# Antibody mutations against a Marinifilaceae RNA-binding protein

A glutamate sits among the hydrophobic side chains of a helical surface on this RNA-binding protein from Marinifilaceae, and an antibody Fv is modelled against that surface. All structures and binding effects described here are inferred by computation rather than observed.

Target: MRRSNTKKIDELIRQVLKENNLDGRLKEYELVNSWEKVIGKSVANATTEIYIRNRKLFVKVRSSVIRNELIMIREGLIRALNREAQANIIDDIVVR

Starting Fv: VH: EVQLVQSGAEVKKPGESLRISCKGSGYSVTDYSITWVRQMPGKGLEWMGRIFFKDSVINYSPSFQGHVTISADKSISTAYLQWSSLKASDTAMYYCARARGFILGILDYWGQGTLVTVSS VL: DIQMTQSPSSLSASVGDRVTITCRASQSSFGKVNWYQQKPGKAPKLLIYATNKLQSGVPSRFSGSGSGTDFTLTISSLQPEDFATYYCQQGYEPGLSTFGQGTKVEIK

Backbone model:
């Protein structure tokens, strides 16, 4: 069985990702791509911008009603989105 | 004034189809959702599902997925709840309610209810 | 899916009593609930939203509190018109909602 070789290859892959900061970027991508799953299709369709900067998720929506609702559930959204990414990626959501 | 007016009481036999309605007025229906709630005789409230008028997105409770159909006609501000084949266990009061906003299930306005009786 | 369990299922009380009803969510989600009142033969009526915010037109004797998985509805001085069934609701998870089983408040 070649578990020793597989483990060494895994370690090298992880090291390369860490050295290039790609594992963090991948988790950020996964978080942003989970938006529709967490918030539902109606709100995702109304979302015009979504990105991460400095551990904050920036979200722009077409409706002030949706904006206010997102603010009301912001802390739950942070937890749900980090859970989908399986990492503590964001600590805030900025809705505009 | 916000109002939700439901269709009248129904007496049906098992196996028959049925569609009941909920007409909203006094607000912009395309900016809100309609939720259906079942209350069996002597029992509590059960969330069945909701439909958002603007894009016709529907969410069903797992307990009701595949058992009922929720739909809407936004041109007449009306949501529907439909059964293709009624069972005696479908005997209940059915309410529609408006959810405040787009995301949250804060049910601030309720219809008067539609009593559906299914008996042989 | 979040289950909402109310306690007690029913209670008997006198006019003027302080009444407390609890609601427990099976898991922490978005940490807020709504409360509804239903009288026999009538549609439910929204009392409290976002755990502790009083709906317009609802008497100030009604209040709500709680966080996480544990929530409470309190009627500070029960009035004759308050004999009804009360429901909590998790309505803050996008696209899904759940009611508690209800608490009937009866005349002692």
């Amino acid at each position: 069985m070649r578990r020793s070789n597989t483990k060494k290859i895994d370690e090298l892959i992880r090291q390369v990702l860490k050295e290039n900061n790609l594992d963090g970027r991948l988790k950020e991508y996964e978080l942003v791509n989970s938006w529709e799953k967490v918030i539902g299709k109606s709100v995702a369709n109304a979302t015009t911008e979504i990105y991460i900067r400095n551990r904050k998720l920036f979200v722009k929506v077409r409706s002030s009603v949706i904006r206010n609702e997102l603010i009301m559930i912001r802390e739950g959204l942070i937890r749900a989105l980090n859970r989908e990414a399986q990492a503590n990626i964001i600590d805030d959501i900025v809705v505009r | 004034e916000v109002q939700l007016v439901q269709s009248g009481a129904e007496v049906k036999k098992p196996g028959e189809s049925l569609r009941i309605s909920c007409k909203g007025s006094g607000y912009s229906v395309t900016d809100y959702s309609i939720t259906w709630v079942r209350q069996m005789p002597g029992k509590g409230l059960e969330w069945m599902g909701r439909i958002f008028f603007k894009d016709s997105v529907i969410n069903y409770s797992p307990s009701f997925q595949g058992h009922v159909t929720i739909s809407a006609d936004k041109s007449i501000s009306t949501a529907y709840l439909q059964w293709s084949s009624l069972k005696a266990s479908d005997t209940a009061m059915y309410y529609c309610a408006r959810a405040r906003g787009f995301i949250l299930g804060i049910l601030d306005y309720w219809g008067q209810g539609t009593l559906v009786t299914v008996s042989s | 899916d979040i289950q909402m369990t109310q306690s007690p299922s029913s209670l008997s009380a006198s006019v003027g009593d302080r009444v407390t009803i609890t609601c427990r969510a099976s898991q922490s989600s978005f940490g807020k609930v709504n409360w509804y009142q239903q009288k026999p033969g009538k549609a439910p009526k929204l009392l409290i939203y976002a755990t502790n915010k009083l709906q317009s037109g609802v008497p100030s004797r009604f209040s709500g509190s709680g966080s996480g998985t544990d929530f409470t509805l309190t009627i500070s001085s029960l009035q004759p018109e308050d004999f009804a069934t009360y429901y909590c609701q998790q309505g803050y998870e996008p696209g899904l909602s759940t009611f508690g089983q209800g608490t009937k408040v009866e005349i002692k």

H: and L: mark the binder's heavy and light chains, and unprefixed residues belong to the target. Numbering is sequential along each chain.

At the start, the backbone of H:F102, H:I103 and H:L104 in CDR-H3 hydrogen-bonds to that glutamate, E69. CDR-H2 meets K41 and S42, while the light chain reaches I39 and the stretch from M72 to R79. Each trial modifies the baseline, the best design so far.

## H:G101->H

H:G101, in CDR-H3, only grazes V65 and E69. With histidine in its place, predicted affinity falls. The ring makes little contact, and although L:K32 gains a salt bridge to E75, H:I103 loses L70. The added bulk may unsettle the loop in this setting.

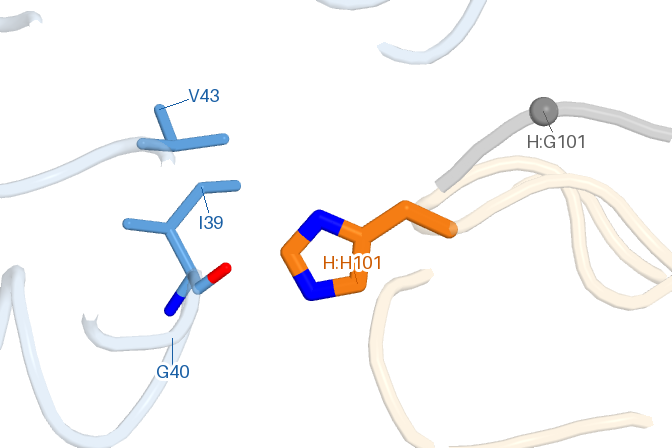
H:G101->H near I39, G40 and V43, with the old binder overlaid on the new pose, the old side chain gray, the new one orange and target residues blue. These views use one predicted model apiece and draw its polar contacts as dashes; the description keeps to bonds found in a majority of the models.

## H:L104->W

H:L104 lies against E69 and M72 and bonds to E69 through its backbone. Tryptophan here is expected to lower affinity. It touches I73 but gives up leucine's contacts, including the hydrogen bond, and L:Y92 loses I73. The indole is probably too large to sit as leucine does.

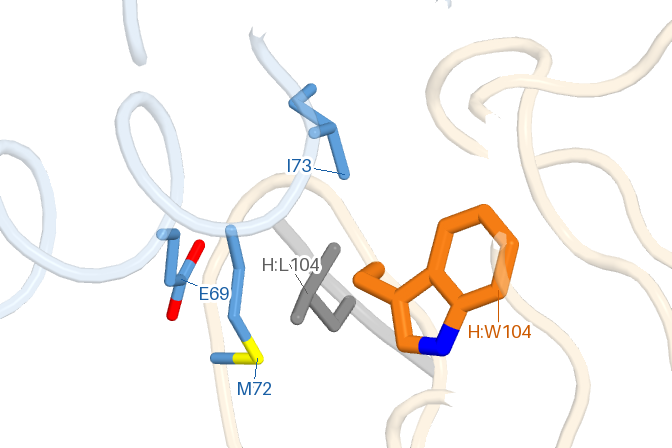
H:L104->W with E69, M72 and I73.

## H:F52->Y

H:F52, in CDR-H2, rests on S42. Carrying tyrosine, the binder is predicted to bind less readily. The ring no longer keeps steady contact, suggesting that the added hydroxyl is poorly accommodated.

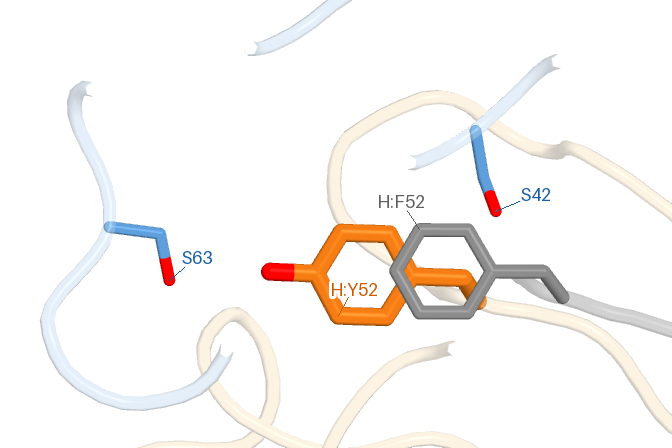
H:F52->Y with S42 and S63.

## L:Y92->M

L:Y92, in CDR-L3, contacts M72 and I73. With methionine, predicted affinity rises, and this becomes the baseline. Methionine itself has no steady target contact, but the pose shifts: H:D31 gains a hydrogen bond to S63 and contact with V65, H:D55 bonds to N45, and L:K32 leaves M72. The benefit seems indirect, perhaps from the Fv settling differently.

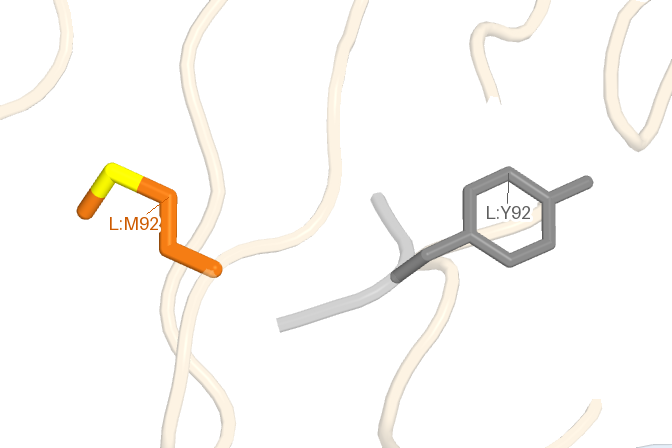
L:Y92->M, with the old binder overlaid on the new pose and no target residue near enough to draw.

## H:R50->Q

H:R50, in CDR-H2, just brushes S42. Glutamine is expected to leave affinity about intact, so the baseline stays. It makes no lasting contact, while H:D55 settles against S42. The arginine's charge apparently contributes little.

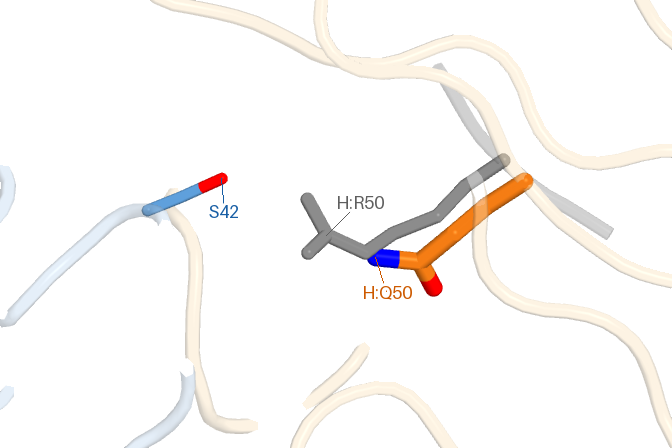
H:R50->Q with S42.

## H:G101->K

The glycine still skims V65 and E69. With lysine, the binder is predicted to bind less readily. Lysine lies against E69 without forming a salt bridge, the new H:D31 contacts and the H:D55 bond to N45 disappear, and L:E93 approaches the like-charged E84. These changes in fit may outweigh any attraction to the glutamate.

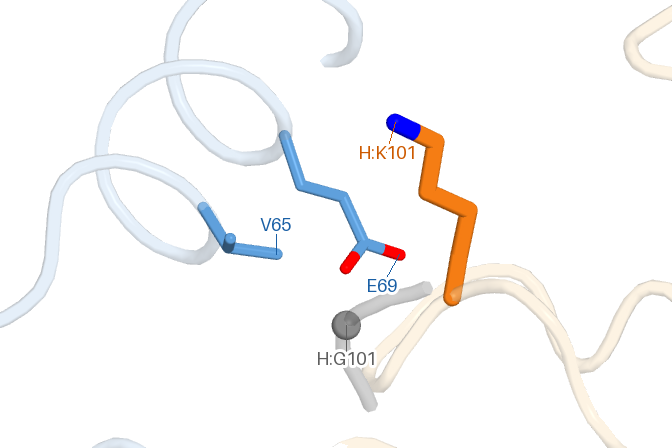
H:G101->K with V65 and E69.

## H:Y32->F

H:Y32, in CDR-H1, leans on V65. When its hydroxyl is removed, predicted affinity holds roughly steady, and tyrosine stays. Phenylalanine loses steady contact, and H:D31 releases S63 and V65, so this edge of the interface appears to matter little.

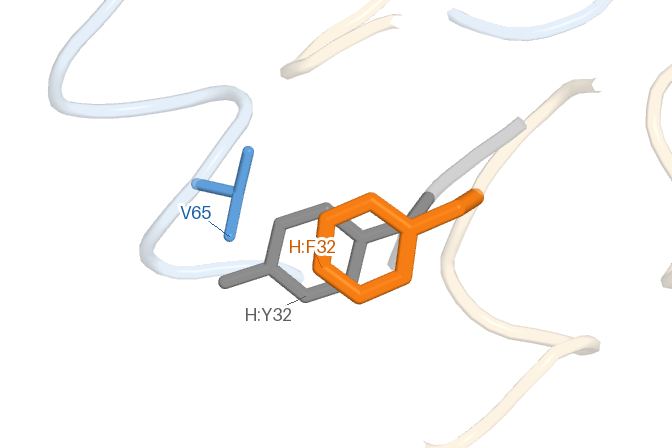
H:Y32->F with V65.

## H:G101->H + H:F102->L + L:M92->Y

H:G101 grazes V65 and E69, H:F102 covers S42, V43 and I66, and L:M92 has no steady partner. Together these mutations are expected to leave affinity much the same, and none is kept. Histidine meets E69, leucine preserves phenylalanine's contacts and backbone bond, and the restored tyrosine makes no steady contact. L:E93 gains V38 and H:D55 packs against S42, while H:D31 lets go. Gains and losses may cancel.

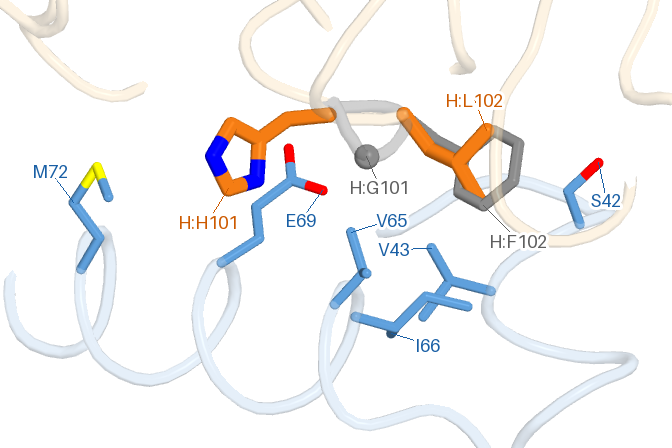
H:F102->L and H:G101->H with S42, V43, V65, I66, E69 and M72.

## H:L104->N

In this baseline, H:L104 touches E69, M72 and I73. With asparagine, the binder is predicted to bind far less readily. A hydrogen bond to E69 remains, but the packing vanishes, as do the H:D31 and H:F52 contacts. A polar amide is probably a poor cover for M72 and I73.

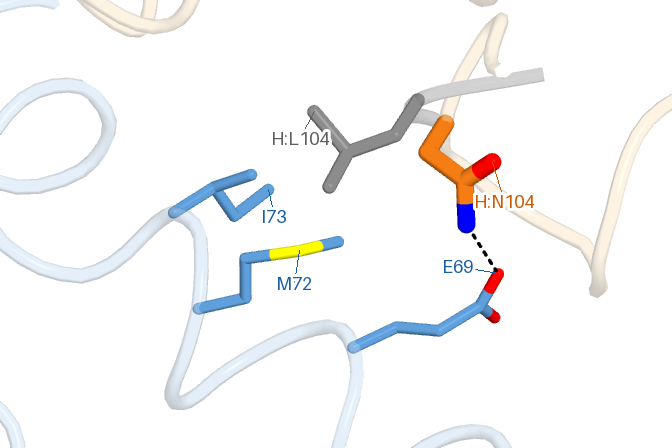
H:L104->N with E69, M72 and I73.

## H:D55->E + H:F102->Q + H:I103->L

H:D55 hydrogen-bonds to S42 and N45, H:F102 covers S42, V43 and I66, and H:I103 nestles among I39, V43, E69, L70 and I73. With all three changed, predicted affinity falls. Glutamate trades the S42 bond for a salt bridge to R62, the CDR-H3 replacements keep their partners, and L:F30 loses L77. Placing polar glutamine against V43 and I66 could be costly, but no single mutation can be blamed.

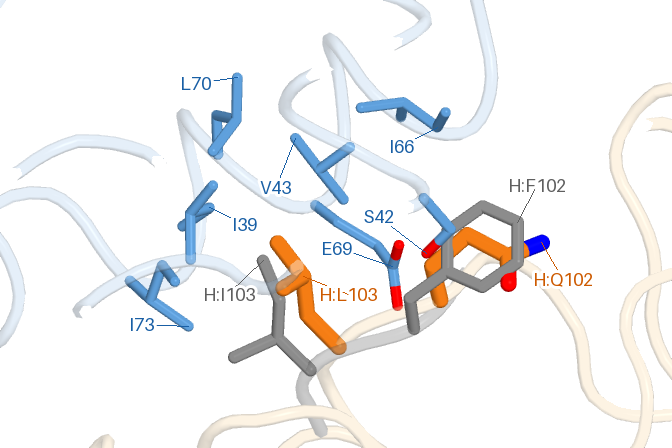
H:I103->L and H:F102->Q with I39, V43, I66, E69, L70 and I73.

## L:E93->I

L:E93, in CDR-L3, makes only glancing contact with V38 and A80. Isoleucine is expected to leave affinity about intact and is not kept. It settles on V38 and I39, a reasonable hydrophobic match that is apparently insufficient alone.

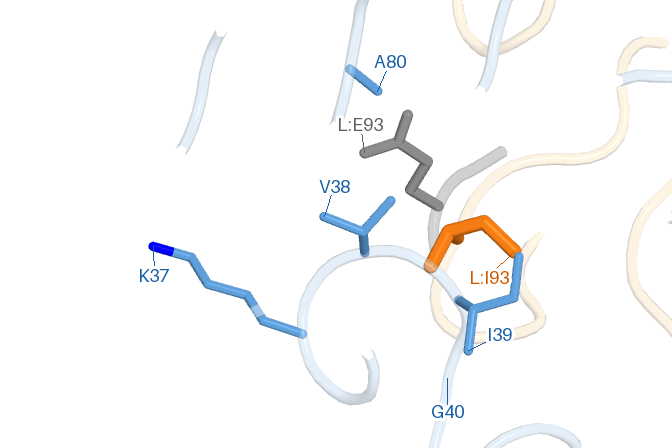
L:E93->I with K37, V38, I39, G40 and A80.

## H:I103->Y + H:L104->R + H:I106->F

H:I103 fills the patch between I39 and I73, H:L104 covers M72 and I73, and H:I106 skims M72. So mutated, the binder is predicted to bind far less readily. No reliable pose emerges, leaving the cause uncertain, though extra bulk and charge could plausibly disrupt this nonpolar center.

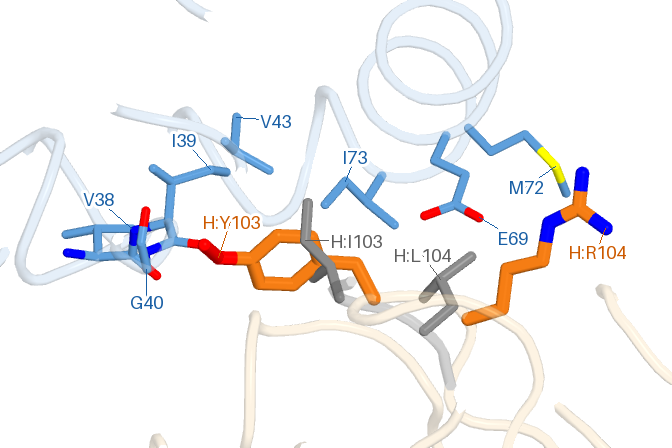
H:I103->Y and H:L104->R with I39, V43, E69, M72 and I73.

## L:F30->L

L:F30, in CDR-L1, spans V38, I73 and L77. With leucine, predicted affinity falls. The smaller side chain only grazes these residues, suggesting that the ring's reach matters as well as its hydrophobicity.

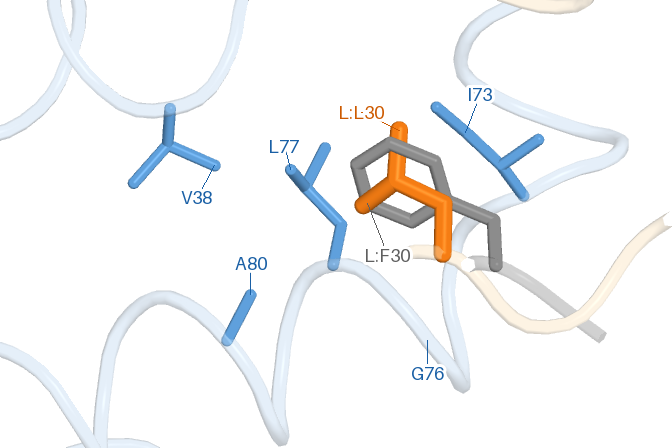
L:F30->L with V38, I73, G76, L77 and A80.

## H:D31->R + H:D55->S + H:L104->R

H:D31 contacts S63 and V65, H:D55 bonds to S42 and N45, and H:L104 lies over E69, M72 and I73. This combination is expected to lower affinity sharply. The complex cannot be modelled with confidence. H:L104->R recurs and is a suspect, but it is never tested alone, and both aspartates are lost too.

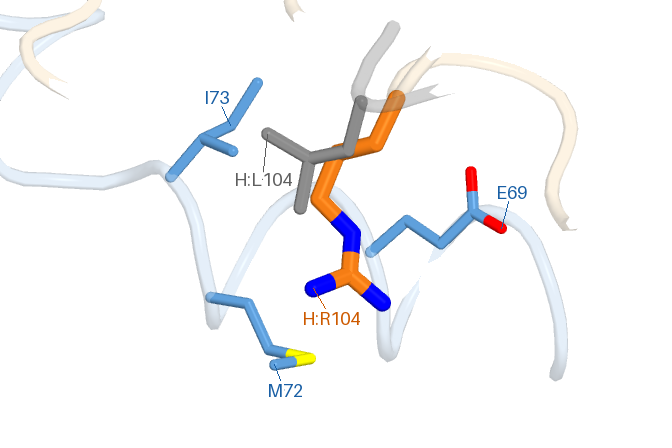
H:L104->R with E69, M72 and I73.

## H:G101->H + H:F102->L + L:E93->F

H:G101 and L:E93 sit at the margin of contact, while H:F102 covers S42, V43 and I66. With these mutations, the binder is predicted to bind more readily, and all three enter the baseline. Histidine meets E69, and leucine keeps I66 and the backbone bond. L:F93 spreads across V38, I39, I73, G76, L77 and A80, while L:F30 leaves L77 and H:D31 disengages. The ring's broad nonpolar contact is a plausible contributor, but the earlier trial with this heavy-chain pair also differs at L:92, so the credit stays shared.

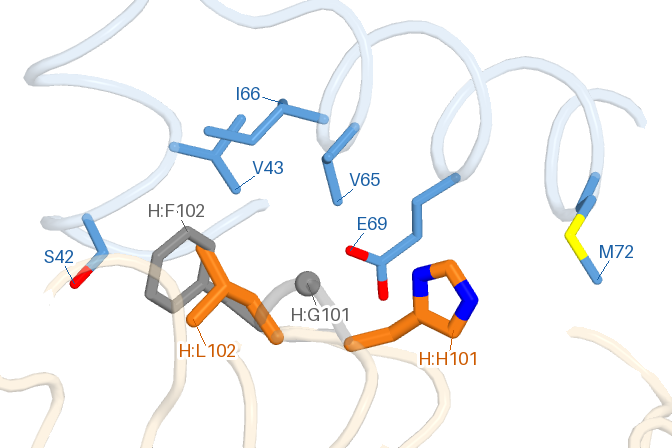
H:F102->L and H:G101->H with S42, V43, V65, I66, E69 and M72.

## L:P94->M

L:P94, in CDR-L3, lightly touches K37 through G40. With methionine, predicted affinity rises greatly, giving a new baseline. Methionine contacts K37, V38 and E84 and forms a backbone-to-backbone hydrogen bond with V38. Proline lacks an amide hydrogen and restricts the backbone, so replacing it probably permits this bond while adding reach. H:R100 and H:H101 gain V65 and H:L102 gains S42, though L:F93 leaves V38 and I39 and H:L104 leaves I73.

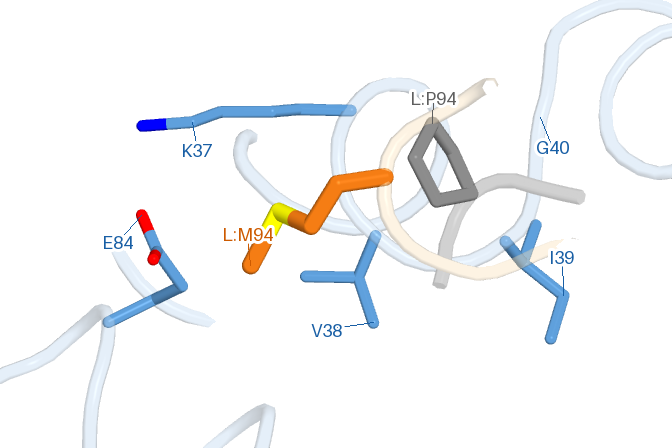
L:P94->M with K37, V38, I39, G40 and E84.

## L:K32->I

L:K32, in CDR-L1, brushes M72 and I73. Isoleucine is expected to leave affinity about the same, so lysine stays. It gains I73 while L:K53 loses M72, possibly an even exchange.

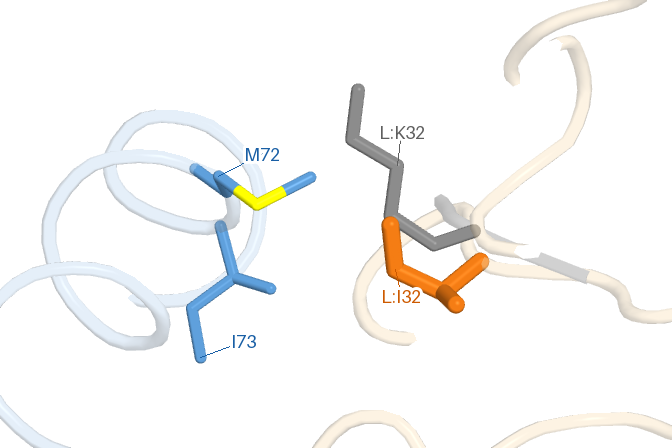
L:K32->I with M72 and I73.

## H:D55->N + H:R100->T + H:I103->M

H:D55 bonds to S42 and N45, H:R100 rests on V65, and H:I103 occupies its hydrophobic patch. With all three replaced, the binder is predicted to bind far less readily. There is no dependable pose, and thus no contacts to show which mutation is responsible.

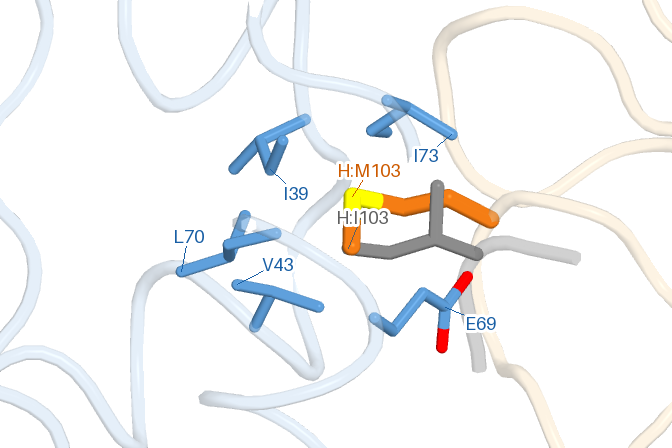
H:I103->M with I39, V43, E69, L70 and I73.

## The resulting design

The best design carries H:G101->H + H:F102->L + L:Y92->M + L:E93->F + L:P94->M. Its modelled interface is confident, and its predicted binding is far stronger than at the start.

Final Fv: VH: EVQLVQSGAEVKKPGESLRISCKGSGYSVTDYSITWVRQMPGKGLEWMGRIFFKDSVINYSPSFQGHVTISADKSISTAYLQWSSLKASDTAMYYCARARHLILGILDYWGQGTLVTVSS VL: DIQMTQSPSSLSASVGDRVTITCRASQSSFGKVNWYQQKPGKAPKLLIYATNKLQSGVPSRFSGSGSGTDFTLTISSLQPEDFATYYCQQGMFMGLSTFGQGTKVEIK

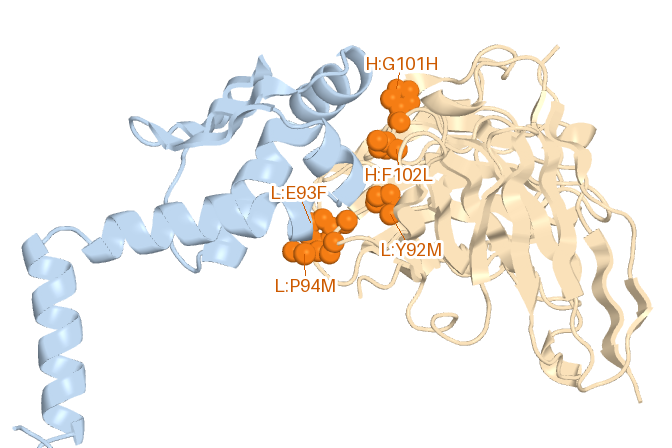
The whole final complex, with the target pale blue, the binder pale orange and side chains that differ from the start as orange spheres.

## What this target wants

The predictions favor a CDR-H3 that offers E69 backbone hydrogen bonds from H:102 through H:104 and covers the surrounding surface with aliphatic side chains. Leucine at H:102 meets V43 and I66, isoleucine at H:103 meets I39, L70 and I73, and leucine at H:104 meets M72. H:F52 and H:D55 hold the edge at S42 and N45. The cases for H:I103 and H:D55 are less direct, since they change only in combinations.

On the light chain, the predictions favor phenylalanine at L:30 across V38, I73 and L77, and above all methionine at L:94, with its backbone bonded to V38. Methionine at L:92 appears to help indirectly. L:F93 and H:H101 are supported only together with H:L102, and histidine alone lowers the starting design's predicted affinity.

The models argue against bulky or polar replacements at H:104, lysine at H:101, tyrosine at H:52 and leucine at L:30. H:32, H:50 and L:32 tolerate the substitutions tried, with no predicted gain.